# Nanobody design against a DUF192 domain-containing protein from Phycisphaerae bacterium

Target sequence: MYRATILVTLWLSMFLLPAGCQEPDKVQRLPTLQMQIGNKNFTLEVADTEQAQQAGLMFRDSMPADHGMIFVFDKAEVQGFWMKNTRIPLDIIYVAPDGIVVAIKPMQPFDLRSTSSDKPAQYAIELNQGAAAACGLKKGDKLTIPAPPKKGPASTQSR

Starting nanobody, numbered sequentially along the chain: QVQLQESGGGLVQAGGSLRLSCTVSGRTFSIVGIGWFRQAAGKGREFVAAMDLREGIAYHTDSVKGRFTISKDSAKNTMYLQMNSLKPEDTAVYYCAHLDKDWRNLSASKFDNWGQGTQVTVSS

Predicted structure:
Amino acid sequence: MYRATILVTLWLSMFLLPAGCQEPDKVQRLPTLQMQIGNKNFTLEVADTEQAQQAGLMFRDSMPADHGMIFVFDKAEVQGFWMKNTRIPLDIIYVAPDGIVVAIKPMQPFDLRSTSSDKPAQYAIELNQGAAAACGLKKGDKLTIPAPPKKGPASTQSR
Amino acid sequence: QVQLQESGGGLVQAGGSLRLSCTVSGRTFSIVGIGWFRQAAGKGREFVAAMDLREGIAYHTDSVKGRFTISKDSAKNTMYLQMNSLKPEDTAVYYCAHLDKDWRNLSASKFDNWGQGTQVTVSS
Repeated sequence: MYRATILVTLWLSMFLLPAGCQEPDKVQRLPTLQMQIGNKNFTLEVADTEQAQQAGLMFRDSMPADHGMIFVFDKAEVQGFWMKNTRIPLDIIYVAPDGIVVAIKPMQPFDLRSTSSDKPAQYAIELNQGAAAACGLKKGDKLTIPAPPKKGPASTQSR
Repeated sequence: QVQLQESGGGLVQAGGSLRLSCTVSGRTFSIVGIGWFRQAAGKGREFVAAMDLREGIAYHTDSVKGRFTISKDSAKNTMYLQMNSLKPEDTAVYYCAHLDKDWRNLSASKFDNWGQGTQVTVSS
């Protein structure tokens, strides 16, 4: 005499976990592009709007090993990134307008110091820490940056 | 509508000190930060230092670290840049600038209002 398994109730708890957090859905909906960095292909969320560049990868607990974020600036300037509210250990890759890597630096979770590009950069790429070395990327390498997927919307704000 | 006014520039010998002031007026409760930039003749504006006014956290570029200190006097709505051990390479027009939003990065284009600038000249 066997009873029906009570295990049928298991999926209720799984189905009761819709995307209930409000803040992560905004950051997680950024358009992506594919690009080769060193010897590996990455999927990068594109931060080319004001809101995307304010948030970046803040409040995320992890990302896939082959993922990251590319910040696309309107012009090349010396950049300084910090890790406020940023939980993922990151590599930052600073890229000149011509695709030349001008700096590669690690950034630790919650570090409030500014990590400088040292030279003008028009792009900044954030990967999981260690990924730049693992894919063989070096300062001075040339990256092919795909054209931005779309113009940054005017809704980012009046300047 | 935030207005910024620099003062304290001038001529100084190498190794000397100056203290720049940035007085903030107008609509002030929306300020996230105040930064200092400098522009040498024929060059673009270069980040020098900034402070997040809500948390009191200071940032400096490497070339001035240990020589320049940014501070505030909240009662006077005034930001200071103390410049010590001045070098001829520090010769520039110094600007203070307003930041009204948080960003993952700081560069000149992220700052929305600028003062008129004050000349600092360091002679050898």

All structures and binding effects described here are computed predictions rather than measurements.

## CDR3 at the target's Phe71, Phe73 and Phe81

The first step gives the binder glycine in place of Tyr59 (CDR2) and leucine in place of Arg104 (CDR3), and is predicted to weaken binding. Leucine keeps arginine's packing on the target's Met58, Phe71 and Phe81, but cannot form its salt bridge to Glu126 or its side-chain hydrogen bond to the Trp82 backbone. Glycine gives up nearly all of tyrosine's contact with the target's Trp82. Either loss could matter, and the starting design remains the baseline.

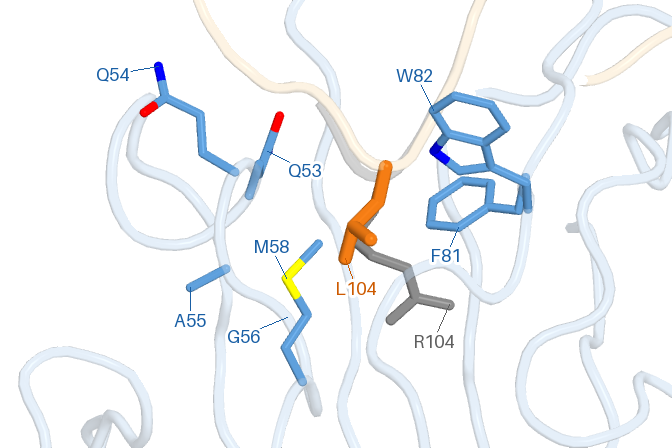
Leucine in place of Arg104 near the target's Met58, Phe81 and Trp82, with the old side chain gray, the new one orange and target residues blue. Throughout, dashed lines are the polar contacts of just the one model drawn; the text follows the consensus of the predictions, so the two can differ.

Lysine in place of Ile57 (CDR2), with phenylalanine in place of Asn105 (CDR3), brings a large predicted loss. Lysine still lies against the target's Leu112, though it puts a charge beside a nonpolar residue. Phenylalanine extends asparagine's packing on the target's Phe73 and Phe81 to Phe71 and Gln53, but loses the hydrogen bond to Gln79. Added aromatic contact does not rescue the pair, which is dropped.

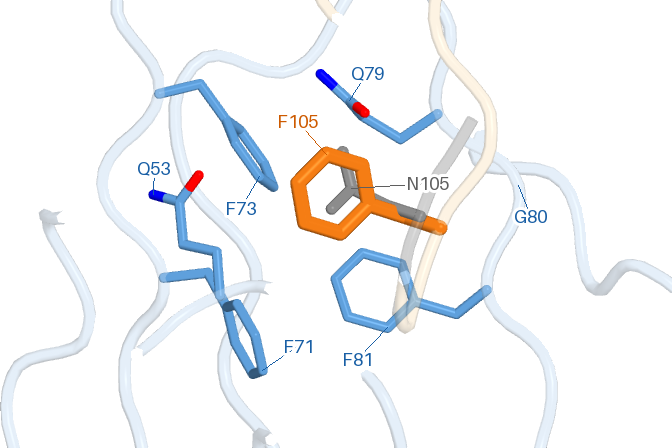
Phenylalanine in place of Asn105, with the target's Phe71, Phe73, Gln79 and Phe81.

## The target's helix and Gly80–Lys84 loop

Glutamate in place of Asp102 and phenylalanine in place of Trp103, both in CDR3, are predicted to strengthen binding. Aspartate only grazes the target's Gln54, whereas the longer glutamate packs on Trp82 and Lys84 and forms a salt bridge with that lysine. Phenylalanine preserves tryptophan's contacts with Glu50, Gln53 and Gln54 in the target's helix. The new charge pair is a plausible source of the gain, and both mutations enter the baseline.

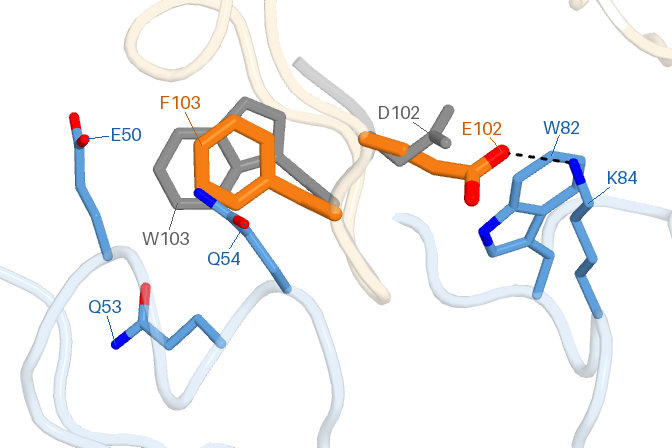
Glutamate in place of Asp102 and phenylalanine in place of Trp103, with the target's Glu50, Gln53, Gln54, Trp82 and Lys84.

The next step, tyrosine in place of Val32 (CDR1) and serine in place of Phe103, is predicted to be damaging. Tyrosine adds a hydrogen bond to the target's Lys84 where valine has no stable contact. Serine keeps the backbone hydrogen bond to the target's Trp82, but along the helix it packs only on Gln54. The binder also loses Lys101's salt bridge to Glu50 and Glu102's packing on Trp82. Blame cannot be divided between the mutations, and neither is kept.

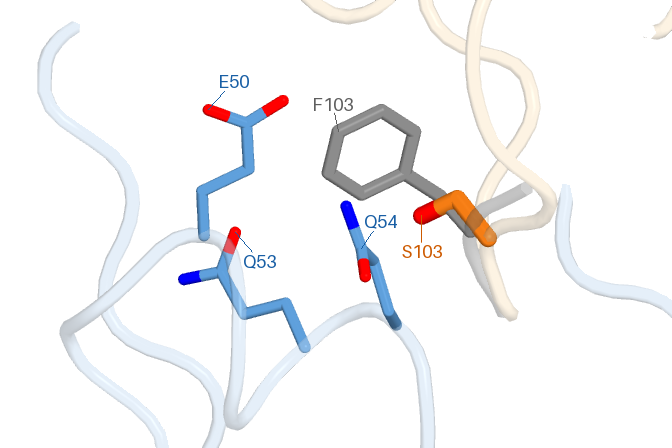
Serine in place of Phe103, with the target's Glu50, Gln53 and Gln54.

With glutamate in place of Asp52 (CDR2) and glycine in place of Leu106 (CDR3), the result is a predicted loss. Position 52 keeps its salt bridge to the target's Lys84, and position 106 its backbone hydrogen bond to Gly80. Nearby packing shifts, however, and the binder's Glu102 stops packing on the target's Trp82 and Lys84. A longer acid may crowd this spot, or glycine may loosen CDR3. The baseline stands.

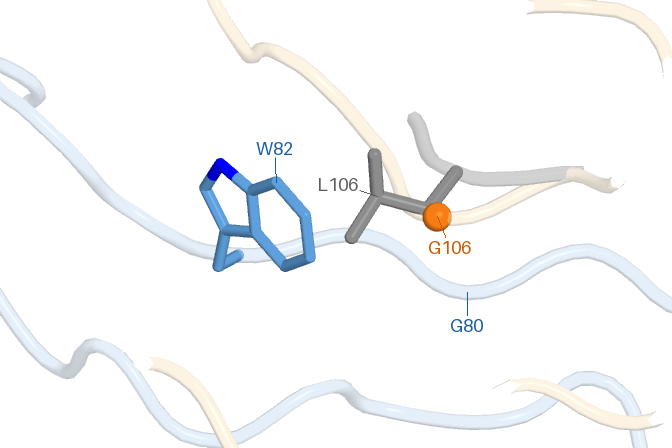
Glycine in place of Leu106, with the target's Gly80 and Trp82.

Phenylalanine in place of Ile57, together with leucine in place of Phe103, is predicted to weaken binding sharply. In the baseline, these positions rest on the target's Leu112 and its helix, respectively. The variant cannot be placed on the target with confidence, so there are no new contacts to explain the result, and it is discarded.

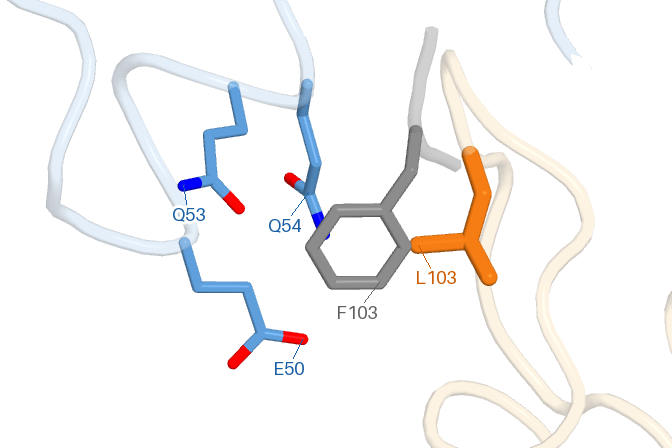
Leucine in place of Phe103, with the target's Glu50, Gln53 and Gln54.

Tryptophan in place of Phe103 and tyrosine in place of Arg104 are predicted to be severely damaging, and are not adopted. No reliable binding arrangement emerges. Since the starting design accommodates Trp103, suspicion falls mainly on tyrosine, whose rigid, neutral ring cannot reproduce arginine's charge pairing with the target's Glu126.

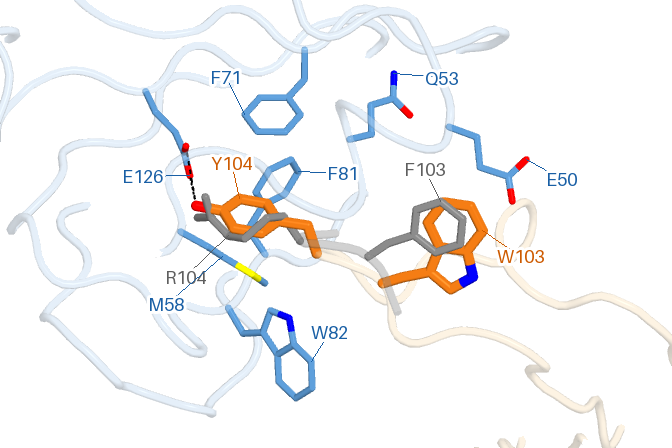
Tryptophan in place of Phe103 and tyrosine in place of Arg104, with target residues including Met58, Phe71, Trp82 and Glu126.

Arginine in place of Tyr59 and phenylalanine in place of Lys101 (CDR3) are predicted to be tolerated, with essentially no change in binding. Arginine retains tyrosine's packing on the target's Trp82 but not on Leu112. Phenylalanine still meets the target's Gln54 while giving up the salt bridge to Glu50, which suggests that this bridge is dispensable. The baseline is unchanged.

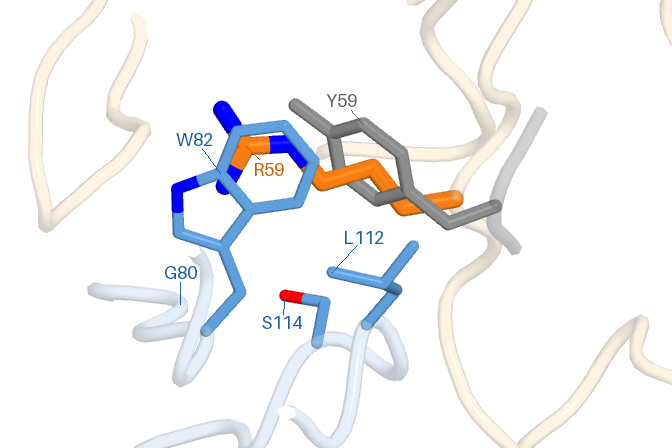
Arginine in place of Tyr59, with the target's Gly80, Trp82, Leu112 and Ser114.

Serine in place of Gly33 (CDR1), combined with serine in place of Phe103, yields a predicted gain. Position 33 has no lasting target contact before or after. Ser103 again keeps only the target's Gln54 and the backbone bond to Trp82, but now the binder's Arg104 gains a backbone hydrogen bond to Gln54, and Leu106 packs on Trp82. Because Ser103 fares worse alongside Tyr32, its partner appears to matter, and Ser33 may help shape the loops indirectly. Both serines join the baseline.

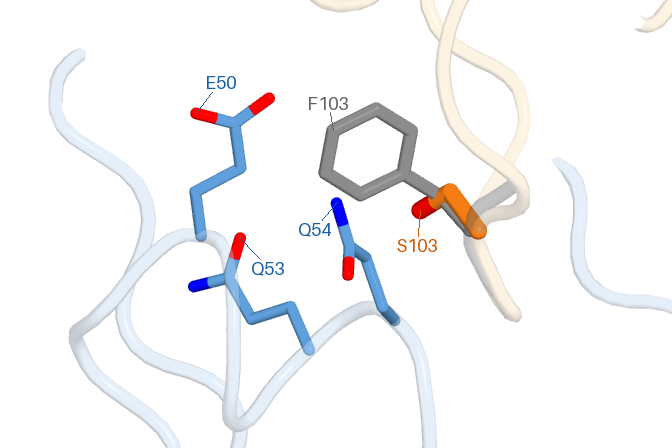
Serine in place of Phe103, beside the target's helix residues Glu50, Gln53 and Gln54.

## Around the target's Glu77, Leu112 and Lys84

A large predicted loss follows from alanine in place of Ser107 and arginine in place of Ala108, both in CDR3. Alanine packs on the target's Glu77 and Gln79 but lacks the hydroxyl that hydrogen-bonds to Glu77. Arginine, despite its complementary charge, only brushes that glutamate, as the original alanine does. The missing hydrogen bond or the added bulk could be responsible, and the pair is set aside.

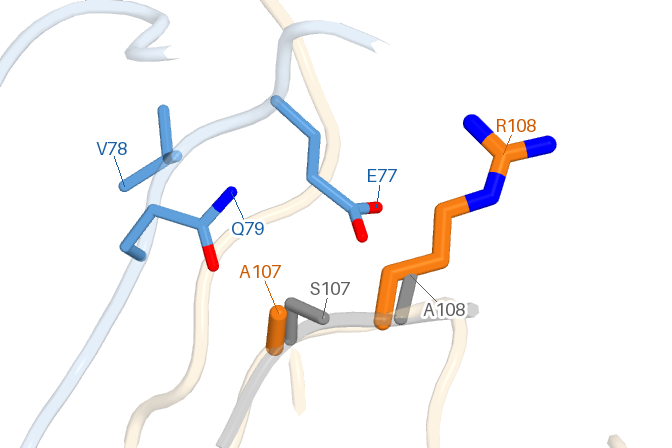
Alanine in place of Ser107 and arginine in place of Ala108, with the target's Glu77, Val78 and Gln79.

Phenylalanine in place of Tyr59 and serine in place of Leu99 (CDR3) are predicted to be advantageous. Phenylalanine packs on the target's Trp82 and Leu112 just as tyrosine does, and neither residue at position 99 makes steady contact. The binder's Arg104 even loses its backbone bond to Gln54. The contacts do not account for the gain, which might arise within the nanobody itself. Both mutations are carried forward.

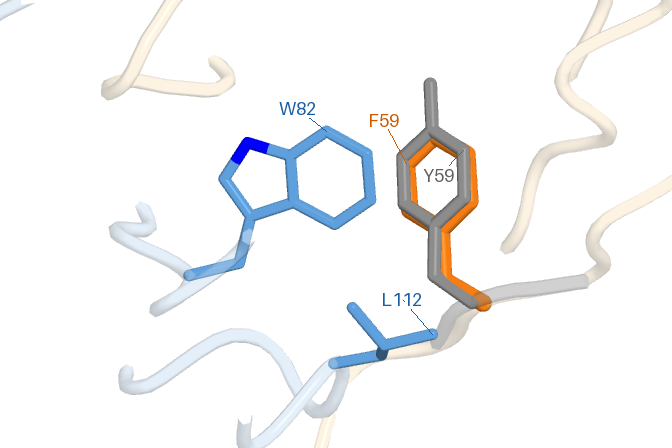
Phenylalanine in place of Tyr59, with the target's Trp82 and Leu112.

Leucine in place of Ile57 and asparagine in place of Ser109 (CDR3) are predicted to weaken binding greatly. Leucine packs on the target's Leu112, which isoleucine now only skims. Asparagine keeps the backbone hydrogen bond to the target's Glu77 but loses serine's side-chain bond. The binder's framework also loses contacts, Glu46 with the target's Val78 and Asp62 with Ser114, hinting at a shift in how it sits. Neither mutation is retained.

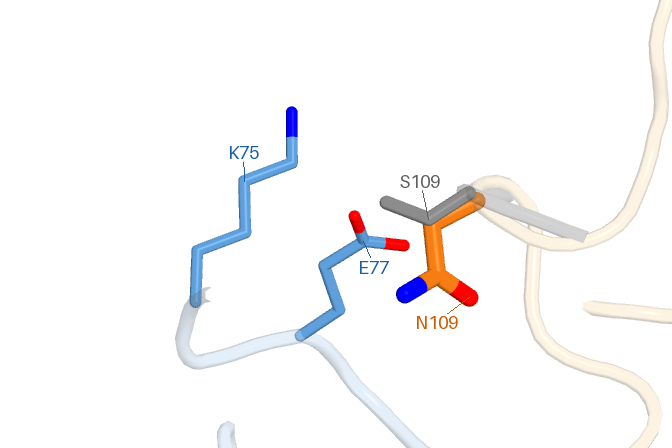
Asparagine in place of Ser109, with the target's Lys75 and Glu77.

Valine in place of Glu55 (CDR2), with methionine in place of Ala108, produces a steep predicted loss. Valine removes a salt bridge to the target's Lys84 and hardly reaches that residue. Methionine gains nothing at the target's Glu77, and the same framework contacts with Val78 and Ser114 disappear. The lost charge pair is a reasonable explanation, though bulk at 108 may contribute. The baseline holds.

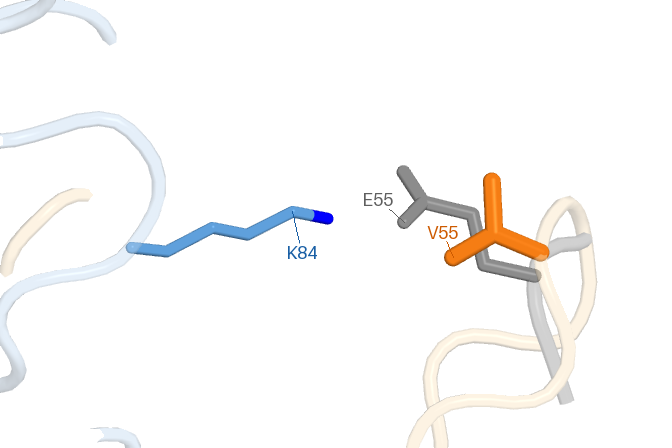
Valine in place of Glu55, with the target's Lys84.

## CDR3 from Lys101 to Asn105

Tyrosine in place of Ser103 and phenylalanine in place of Arg104 are predicted to be highly damaging, and are dropped. The model finds no trustworthy fit to the target. Other aromatic residues are accommodated at 103, while every variant lacking Arg104 fares worse, so the likelier cause is losing arginine's combination of nonpolar packing, hydrogen bonding and charge.

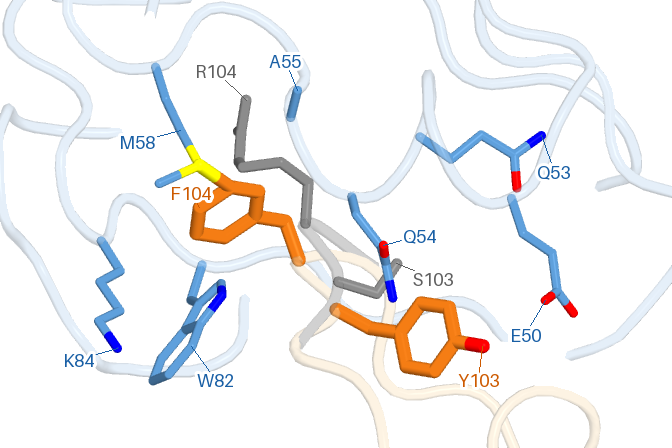
Tyrosine in place of Ser103 and phenylalanine in place of Arg104, with target residues including Gln53, Gln54, Met58 and Trp82.

Leucine in place of Glu102 and histidine in place of Asn105 give a large predicted loss. Leucine packs on the target's Trp82 instead of pairing with Lys84. Histidine stays against the target's Phe73 and Phe81 but, like phenylalanine earlier, lacks the hydrogen bond to Gln79. The binder's Arg104, which lies between them, also loses contact with the target's Gln53 and Phe71. Both polar links may matter, and the baseline keeps them.

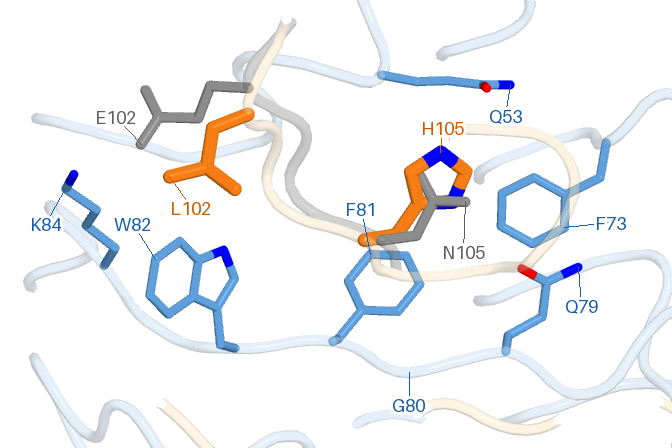
Leucine in place of Glu102 and histidine in place of Asn105, with target residues including Phe73, Gln79, Phe81, Trp82 and Lys84.

Tyrosine in place of Phe59 and histidine in place of Lys101 leave predicted binding about the same. Either ring at 59 covers the target's Trp82 and Leu112. Histidine trades the salt bridge to the target's Glu50 for packing on Gln54, again suggesting that this charge pair is optional. The baseline stays as it is.

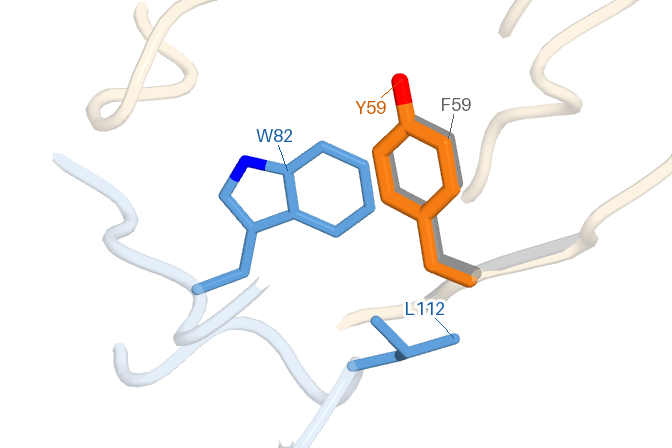
Tyrosine in place of Phe59, with the target's Trp82 and Leu112.

## The whole interface

The best design carries serine in place of Gly33, Leu99 and Trp103, phenylalanine in place of Tyr59, and glutamate in place of Asp102. It is predicted to bind far better than the starting nanobody, with a confidently modelled interface.

Final sequence: QVQLQESGGGLVQAGGSLRLSCTVSGRTFSIVSIGWFRQAAGKGREFVAAMDLREGIAFHTDSVKGRFTISKDSAKNTMYLQMNSLKPEDTAVYYCAHSDKESRNLSASKFDNWGQGTQVTVSS

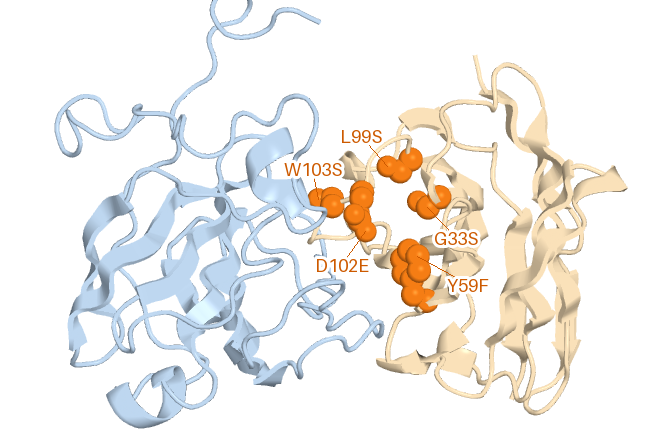
The final complex, with the target pale blue, the binder pale orange and side chains that differ from the start as orange spheres.

## What this target wants from a binder

Because the mutations come in pairs, preferences at single positions are inferences. The predictions favor a CDR3 whose backbone hydrogen-bonds to the target's Gln53, Gly80 and Trp82, anchored by Arg104, which packs on Met58, Phe71 and Phe81 and pairs with Glu126. They also favor the binder's acidic Asp52, Glu55 and Glu102 around the target's Lys84, asparagine at 105 for Gln79, and serines at 107 and 109 for Glu77.

Binder position 59 suits a large side chain against the target's Trp82. Position 101 is permissive, and 103 can be aromatic or, alongside Ser33, as small as serine. Ser33 and Ser99 accompany predicted gains without steady contacts of their own.

The predictions argue against replacing Arg104, trading the polar links to the target's Lys84, Gln79 or Glu77 for packing, and putting glycine at binder positions 59 or 106. Ile57 and Ala108 are also best left alone, since every step that changes either brings a large predicted loss.